The target is tRNA (cytidine(34)-2'-O)-methyltransferase from Pseudomonadota, possibly a single domain of it. The binder is a 120-residue nanobody.

Target sequence: MGHSIDIALFEPQIPPNTGNILRLCANTQSHLHLIQPMGFEINEKTLKRAALDYITPNCYTIYPDIDTFLAKQIHKKIWCASTKANTPYHKIRYSPGNILLFGAETHGLPVNILKNYASIRIPMAPDQRSLNLSNSVAIILYHALYQNDFFNLR

Starting nanobody: QVQLQESGGGLVQAGGSLRLSCAASGSTSSIFVTGWYRQAPGKEREFVAGILSDGDTFYADSVKGRFTISRDNDTVYLQMNSLKPEDTAVYYCAAGGRFIRQRSGLWQYWGQGTQVTVSS

Co-folded model of the target and the binder:
């Protein structure tokens, strides 16, 4: 449904992470927004090789760049996940149609995106490496789903 | 700098049509997105429709199927069909360049607005 919580990945670089997130989004009826450039291709052949051939094209959208994504999502609330954010993810109220935007594994989100959009972080022990992207998505998504009584998920 | 001039507003009966125009002048080659917002009395300004420099369009759910945005050179049009009293508002044209290259939000330039009134 288009009324759940959406996930957006900025320039994802690691195919297993994106594959896991595709599966997660399909299982939660969350739409996945993929923002190029990516380090790999998503099409029927690559999905079949990854055993994701049950994923239909209406479960995700590919955008040529971040500007196009932001324009087309002009009136959606966007929460940027960043280790540099001051607000923990659990202190936010997430609503239907909100988009959770995650940065590239290698370089995160651009600074001007972080300056212009609200950001959230996952609390972690100090001086530790970042969480794997797919883990970070699952943590925040399922908290947002919980807040919304899991919509129609059983 | 870019200047935006709206025209085409007016009074129309429910079920009728109007076509708004937004003429852009100045440094228009820097425009990546042009769109329409509206503001009814006592309400916040809300997005209506947008068009990208490559011609791709997008709409608010409330107007899908009734409104069509288009562009001819530096003029953007909003064709509004099957108008309802709820569409009564001041309609504003807005435009901006590519967000990643700017320090401000998406919309850098705004017109003065044109009134659309839909009577029942």
């Amino acid at each position: 449904m288009g009324h759940s919580i959406d996930i957006a990945l900025f320039e994802p670089q690691i195919p297993p992470n994106t594959g896991n997130i595709l599966r997660l989004c399909a299982n939660t009826q969350s739409h996945l927004h993929l923002i190029q450039p990516m380090g790999f291709e998503i099409n029927e052949k690559t999905l079949k090789r990854a055993a994701l051939d049950y994923i239909t094209p209406n479960c995700y959208t590919i955008y040529p760049d971040i500007d196009t994504f932001l324009a087309k999502q002009i009136h959606k609330k966007i929460w940027c996940a960043s280790t540099k954010a001051n607000t923990p993810y659990h202190k936010i109220r997430y609503s239907p149609g909100n988009i959770l935007l995650f940065g590239a594994e290698t370089h995160g989100l651009p600074v001007n995106i972080l300056k212009n959009y609200a950001s959230i972080r996952i609390p972690m022990a100090p001086d530790q490496r970042s969480l794997n992207l797919s883990n970070s998505v699952a943590i925040i998504l399922y908290h947002a789903l919980y807040q919304n009584d899991f919509f129609n998920l059983r | 700098q870019v200047q935006l001039q709206e025209s085409g507003g007016g009074l129309v009966q429910a079920g009728g049509s109007l076509r708004l125009s937004c003429a852009a002048s100045g440094s228009t080659s820097s425009i990546f997105v042009t769109g329409w917002y509206r503001q009814a009395p006592g309400k916040e300004r809300e997005f209506v429709a947008g068009i990208l420099s490559d011609g791709d369009t997008f709409y608010a759910d409330s107007v899908k199927g009734r409104f069509t945005i288009s562009r001819d050179n530096d003029t953007v049009y909003l064709q509004m069909n099957s108008l309802k009293p709820e569409d009564t508002a001041v309609y504003y044209c807005a435009a901006g360049g590519r967000f990643i290259r700017q320090r401000s939000g998406l919309w850098q330039y705004w017109g003065q607005g044109t009134q659309v009134t839909v009577s029942s």

The site spans a target helix carrying D67, A71 and K72, the following loop with I74 and H75, and a second helix leading through N116 to loop residue Y117. Numbering is sequential along each chain, without an antibody scheme, and residues belong to the binder unless marked as the target's. All structures and binding outcomes here are computed predictions, with nothing measured experimentally. Each candidate modifies the template, the best design so far.

Would G96->A in CDR3 help or hurt the interaction with the target?

Prediction: Help, greatly, and this becomes the template. Neither residue makes steady target contact. Elsewhere, V33 now meets target A71, and F99 trades target I113, N116 and Y117 for A71 and I74. Alanine is less flexible than glycine and may act by reshaping the loop.

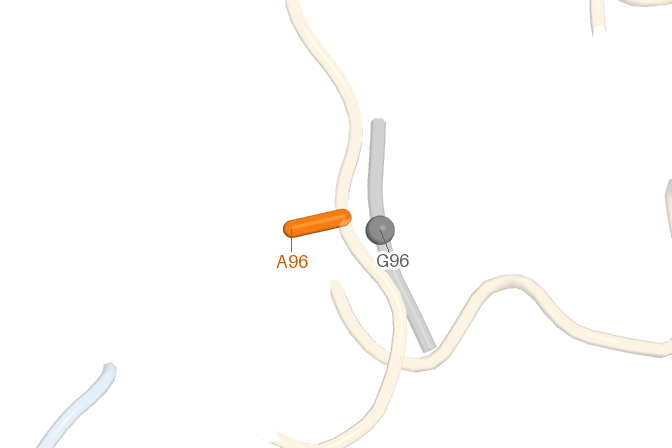
G96->A, with the old residue gray and the new orange; no target residue, otherwise blue, is near enough to draw. The close-ups each come from a single predicted structure, whose polar contacts are dashed; the text goes by what most predictions agree on, which may be fewer bonds.

Statement: S104->N with G105->E in CDR3 would impair recognition of the target. True?

Prediction: True, severely. N104 gains a backbone hydrogen bond with target N116, but E105 loses glycine's light contact with target N116 and Y117, and I100 leaves target I66. The loop may need glycine's flexibility, though neither substitution is isolated.

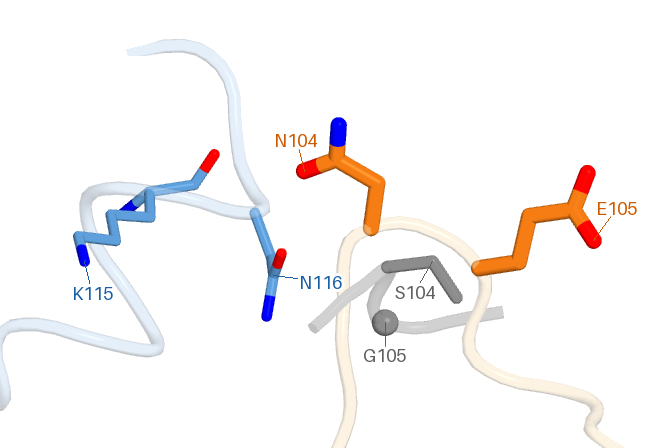
S104->N and G105->E near target K115 and N116.

If L106->G in CDR3 were the only difference from the template, would binding remain the same?

Prediction: No, it would increase greatly, and the substitution is kept. In the template, leucine has no steady target contact; glycine grazes target I74. The nanobody shifts, bringing F32 against target A71, L52 against target K72 and F58 against target H75, while R98 loses its salt bridge to target D65. Removing bulk plausibly allows a better fit.

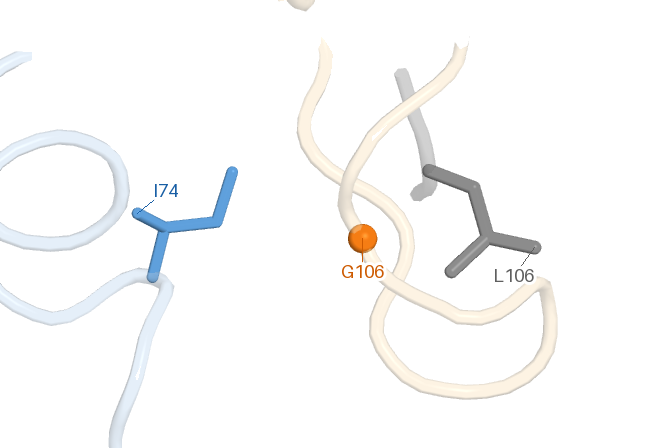
L106->G beside target I74.

Hypothetically, would R103->M in CDR3 make this binder worse at binding the target or better?

Prediction: Neither, and the template stays. Methionine loses arginine's hydrogen bonds to the backbone of target K115 and Y117, but still lies against target N116 and Y117 and keeps the main-chain hydrogen bond with N116. A long side chain seems sufficient here, even uncharged.

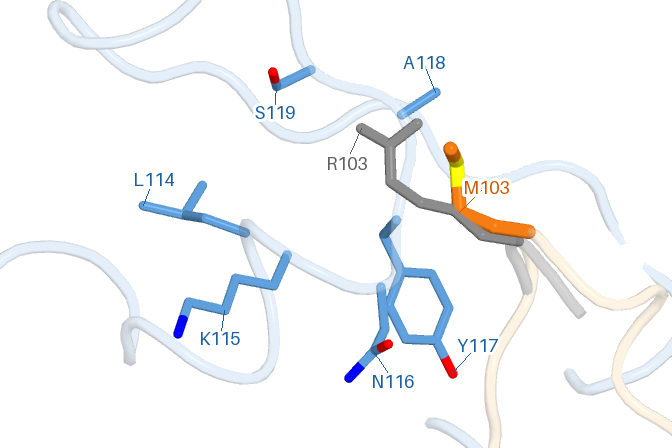
R103->M beside target residues L114 through S119.

True or false: T57->Q in CDR2 makes the nanobody a weaker binder.

Prediction: False; binding barely shifts, and T57 stays. Both residues only brush target K72, so the longer amide apparently finds nothing more to hold.

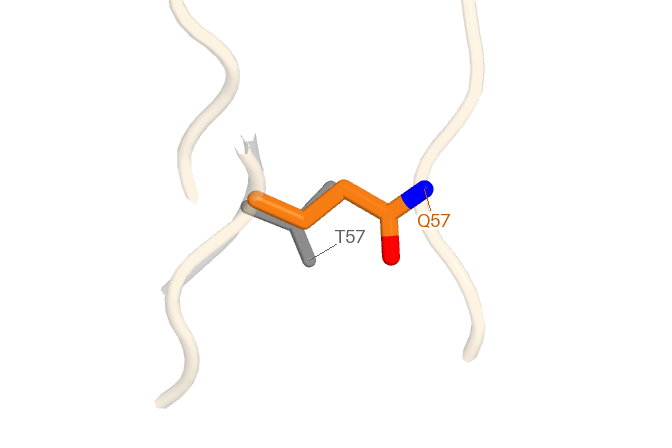
T57->Q, with no target residue near enough to draw.

Would F58->V in CDR2 with G106->R help or hurt the interaction?

Prediction: Hurt. Valine keeps the ring's contact with target K72 but loses H75. R106 rests against target I74 and Y117 and hydrogen-bonds to the backbone of I74, yet the binder shifts and I100 comes off target A71 and I74. The lost packing may outweigh the gains, with either substitution potentially responsible.

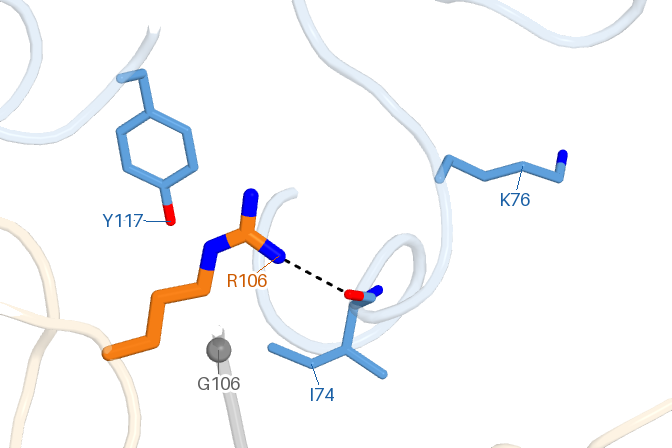
G106->R with target I74, K76 and Y117.

Statement: F99->E with R103->K in CDR3 would impair recognition. True?

Prediction: Not true; recognition would improve, and both enter the template. F99 has no steady contact by this stage, whereas glutamate hydrogen-bonds to target N116, whose amide suits a polar partner. Lysine keeps the bond to the backbone of target K115 and adds packing there, but loses the bond to target Y117. Q102 gains a hydrogen bond to the backbone of target K76. This comparison alone cannot divide the credit.

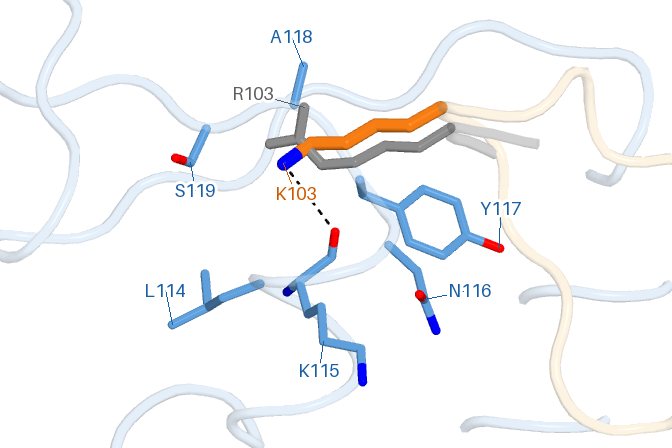
R103->K beside target residues L114 through S119.

If A96->F were the only difference from the template, would binding remain the same?

Prediction: No, it would decrease sharply. Alanine just reaches target I74, while the phenylalanine candidate cannot be placed reliably on the target. A large ring probably overfills the space at the base of CDR3.

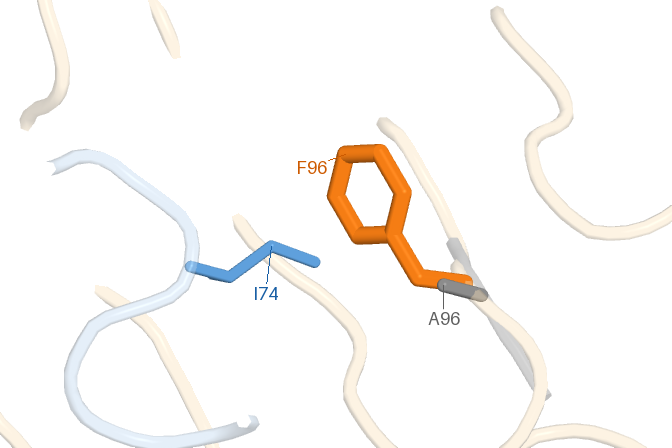
A96->F, overlaid on the template's pose, near target I74.

Hypothetically, would L52->E with F58->Y in CDR2 make binding worse or better?

Prediction: Much worse. In the template, L52 covers target A71 and K72, and F58 covers target K72 and H75. The candidate has no trustworthy pose, so its contacts are unknown. Burying a carboxylate in place of leucine could be costly, as could the added hydroxyl.

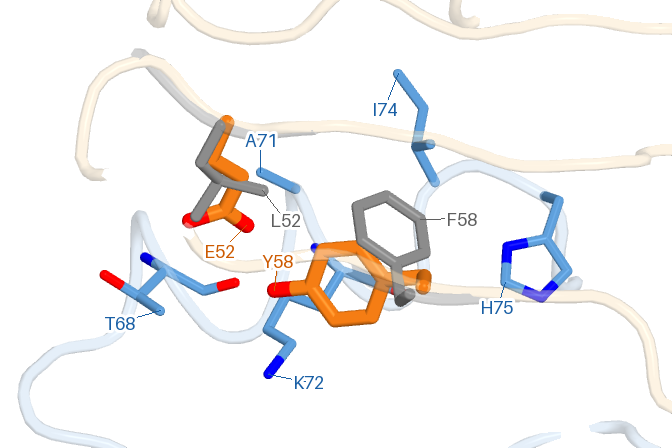
L52->E and F58->Y, overlaid on the template's pose, near target A71, K72 and H75.

True or false: K103->R makes the nanobody a weaker binder.

Prediction: False; binding hardly moves, and lysine stays. Arginine adds hydrogen bonds to the backbone of target L114 and Y117 but gives up packing against target K115. Since this reversal retains E99, it suggests that F99->E drives the earlier predicted gain.

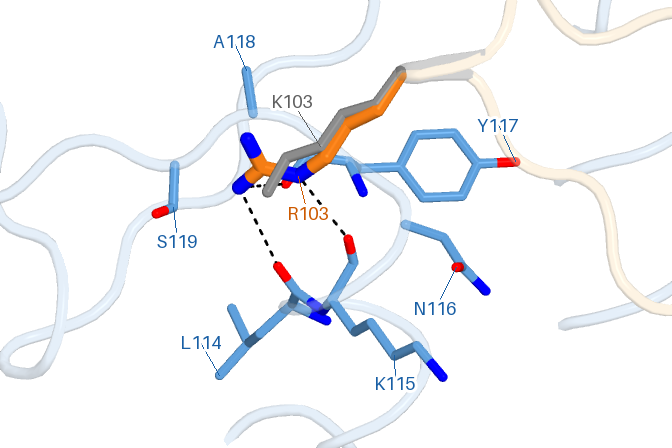
K103->R beside target residues L114 through S119.

Would R101->N in CDR3 help or hurt the interaction?

Prediction: Neither, really, so R101 remains. Asparagine removes a positive charge near target K115 and adds a hydrogen bond to target N116 while still resting against it. Both changes look favorable, so the contacts do not explain the unchanged result.

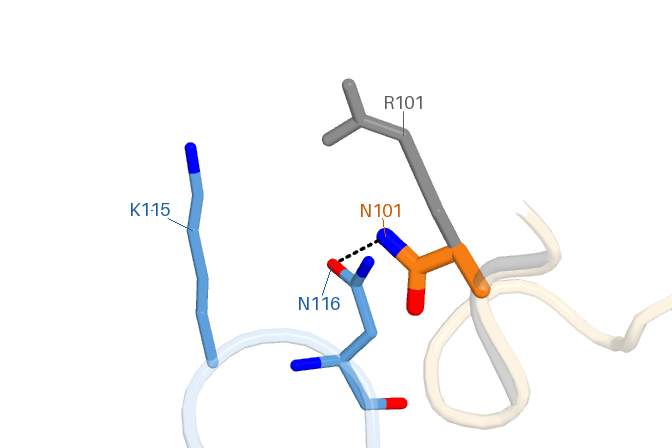
R101->N with target K115 and N116.

Statement: F58->D would impair recognition. True?

Prediction: True, recognition would be impaired. Phenylalanine lies against target K72 and H75, which aspartate scarcely reaches. Even beside a lysine, a broad nonpolar surface appears more useful than a short, oppositely charged side chain.

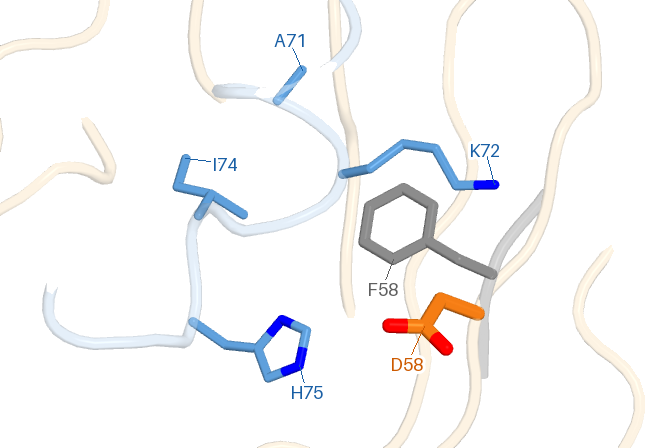
F58->D with target A71, K72, I74 and H75.

If V33->W in CDR1 and K103->R were the only differences from the template, would binding remain the same?

Prediction: No, it would fall steeply. V33 sits against target A71 and K103 against target K115 through Y117, but the candidate yields no dependable pose. Because K103->R alone is neutral, tryptophan is the likely cause, perhaps by crowding the helix.

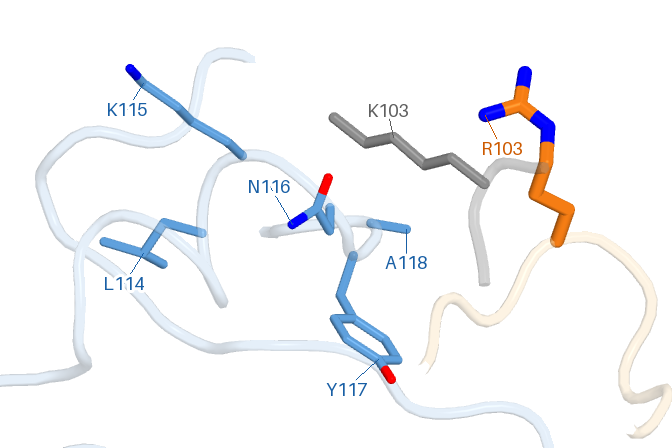
K103->R beside target residues L114 through A118.

Hypothetically, would L52->M make binding worse or better?

Prediction: Neither better nor worse, and leucine stays. Methionine preserves contact with target A71 and K72 and extends to T68, while I100 gains a backbone hydrogen bond to target Y117. Either hydrophobic side chain seems to cover this helix face adequately.

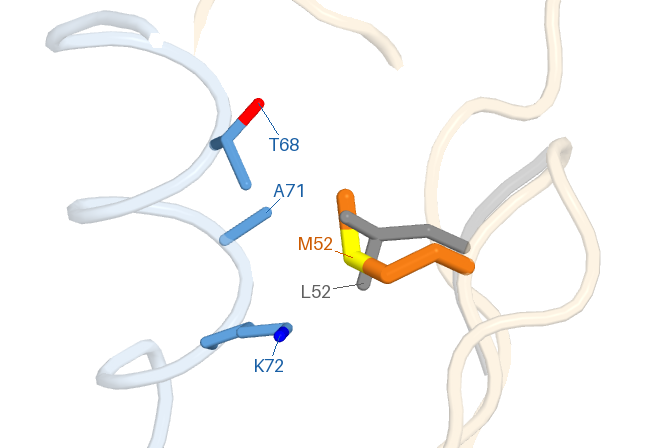
L52->M with target T68, A71 and K72.

True or false: F58->L with K103->P makes the nanobody a weaker binder.

Prediction: True, it becomes much weaker. Leucine keeps target K72 but loses H75. Proline, lacking a backbone NH, retains only packing against target N116, without lysine's hydrogen bonds. E99 also loses its bond to target N116, and Q102 its hold on target K77 and I78. Proline plausibly distorts this stretch, though the missing ring may contribute.

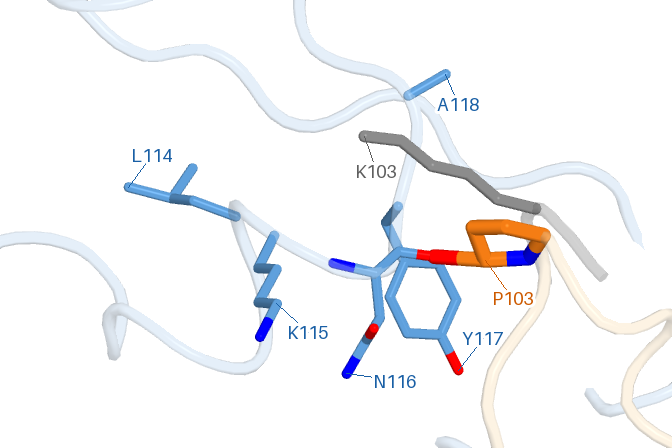
K103->P beside target residues L114 through A118.

Would L52->N with T57->V help or hurt the interaction?

Prediction: Hurt, badly. In the template, L52 presses against target A71 and K72, whereas T57 merely skims the latter. No reliable pose emerges for the candidate. A polar amide replacing leucine is the likelier problem, but valine is not tested alone.

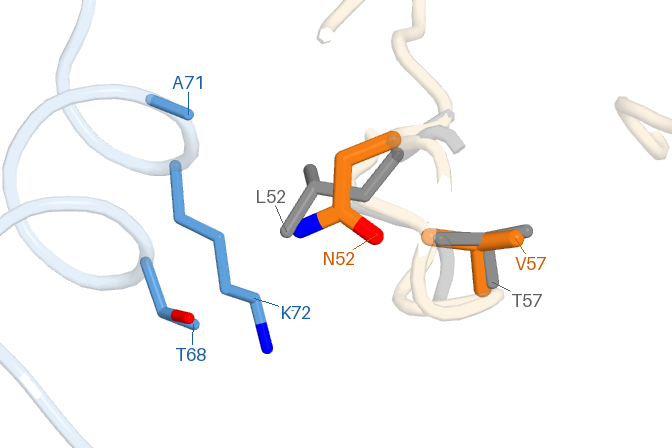
L52->N and T57->V, overlaid on the template's pose, near target T68, A71 and K72.

Statement: F32->Y in CDR1 with G106->Y would impair recognition. True?

Prediction: True, by a wide margin. Y32 keeps phenylalanine's contacts with target D67 and A71. Y106 meets target I74 more fully than glycine and hydrogen-bonds to the backbone of target K76. However, Q102 loses its own bond there, and L52 leaves target K72. Bulk at 106 may displace useful contacts, although an effect of Y32 cannot be excluded.

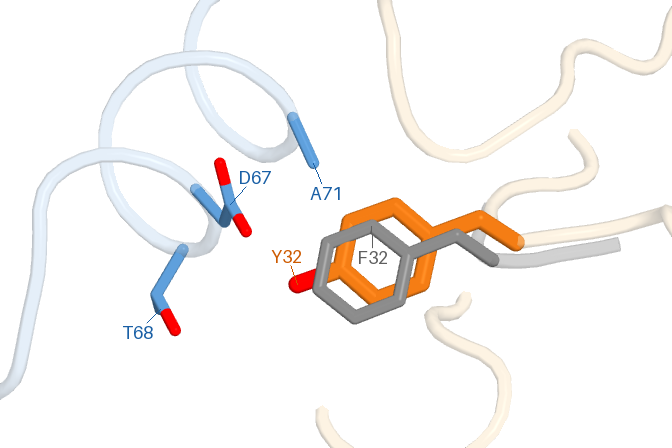
F32->Y with target D67, T68 and A71.

If F32->T and Q102->V were the only differences from the template, would binding remain the same?

Prediction: No, it would decrease greatly. Threonine loses the ring's contacts with target D67 and A71. Valine cannot reproduce glutamine's side-chain hydrogen bonds to the backbone of target K76 and I78, and makes only glancing contacts. The binder shifts, separating K103 from target K115 and breaking the bond from E99 to target N116. Either substitution could account for the decline.

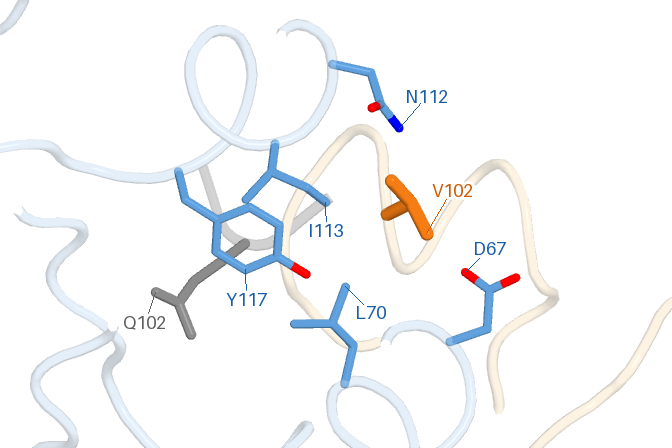
Q102->V, with the template overlaid on the new pose, near target L70, N112, I113 and Y117.

The best design overall carries G96->A, F99->E, R103->K and L106->G. It is predicted to bind far better than the starting nanobody, with a confidently modelled interface.

Final sequence: QVQLQESGGGLVQAGGSLRLSCAASGSTSSIFVTGWYRQAPGKEREFVAGILSDGDTFYADSVKGRFTISRDNDTVYLQMNSLKPEDTAVYYCAAAGREIRQKSGGWQYWGQGTQVTVSS

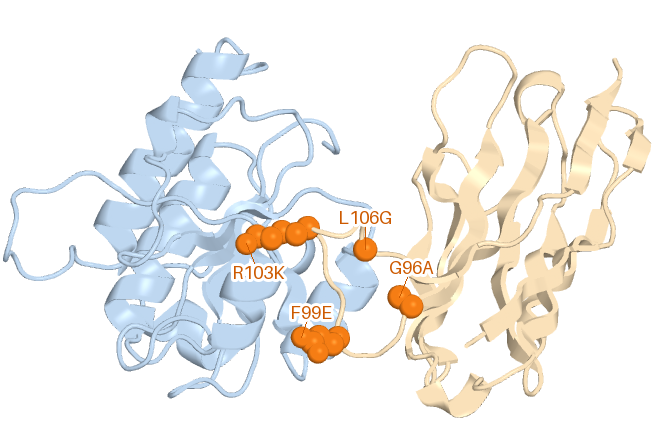
The final complex, with the target pale blue, the binder pale orange and side chains differing from the start as orange spheres.

The predictions favor a binder that covers target L70 through H75 with nonpolar side chains: F32 and V33 at target A71, leucine or methionine at 52, phenylalanine at 58 across target K72 and H75, F47 at target H75, and I100 and W107 at target I74. Salt bridges from D56 to target K72 and from R98 to target D67 accompany this patch, though neither binder residue is varied.

In CDR3, they favor small residues at 96 and 106, glutamate at 99 facing target N116, and glutamine at 102 bonding to the backbone of target K76 and I78. Position 103 accepts long side chains that preserve its main-chain bond with target N116. They disfavor a large ring at 96 and aspartate at 58. On the less certain evidence of paired substitutions, they also disfavor bulk at 33 or 106, polar residues at 52, proline at 103, and smaller side chains at 32, 58 or 102.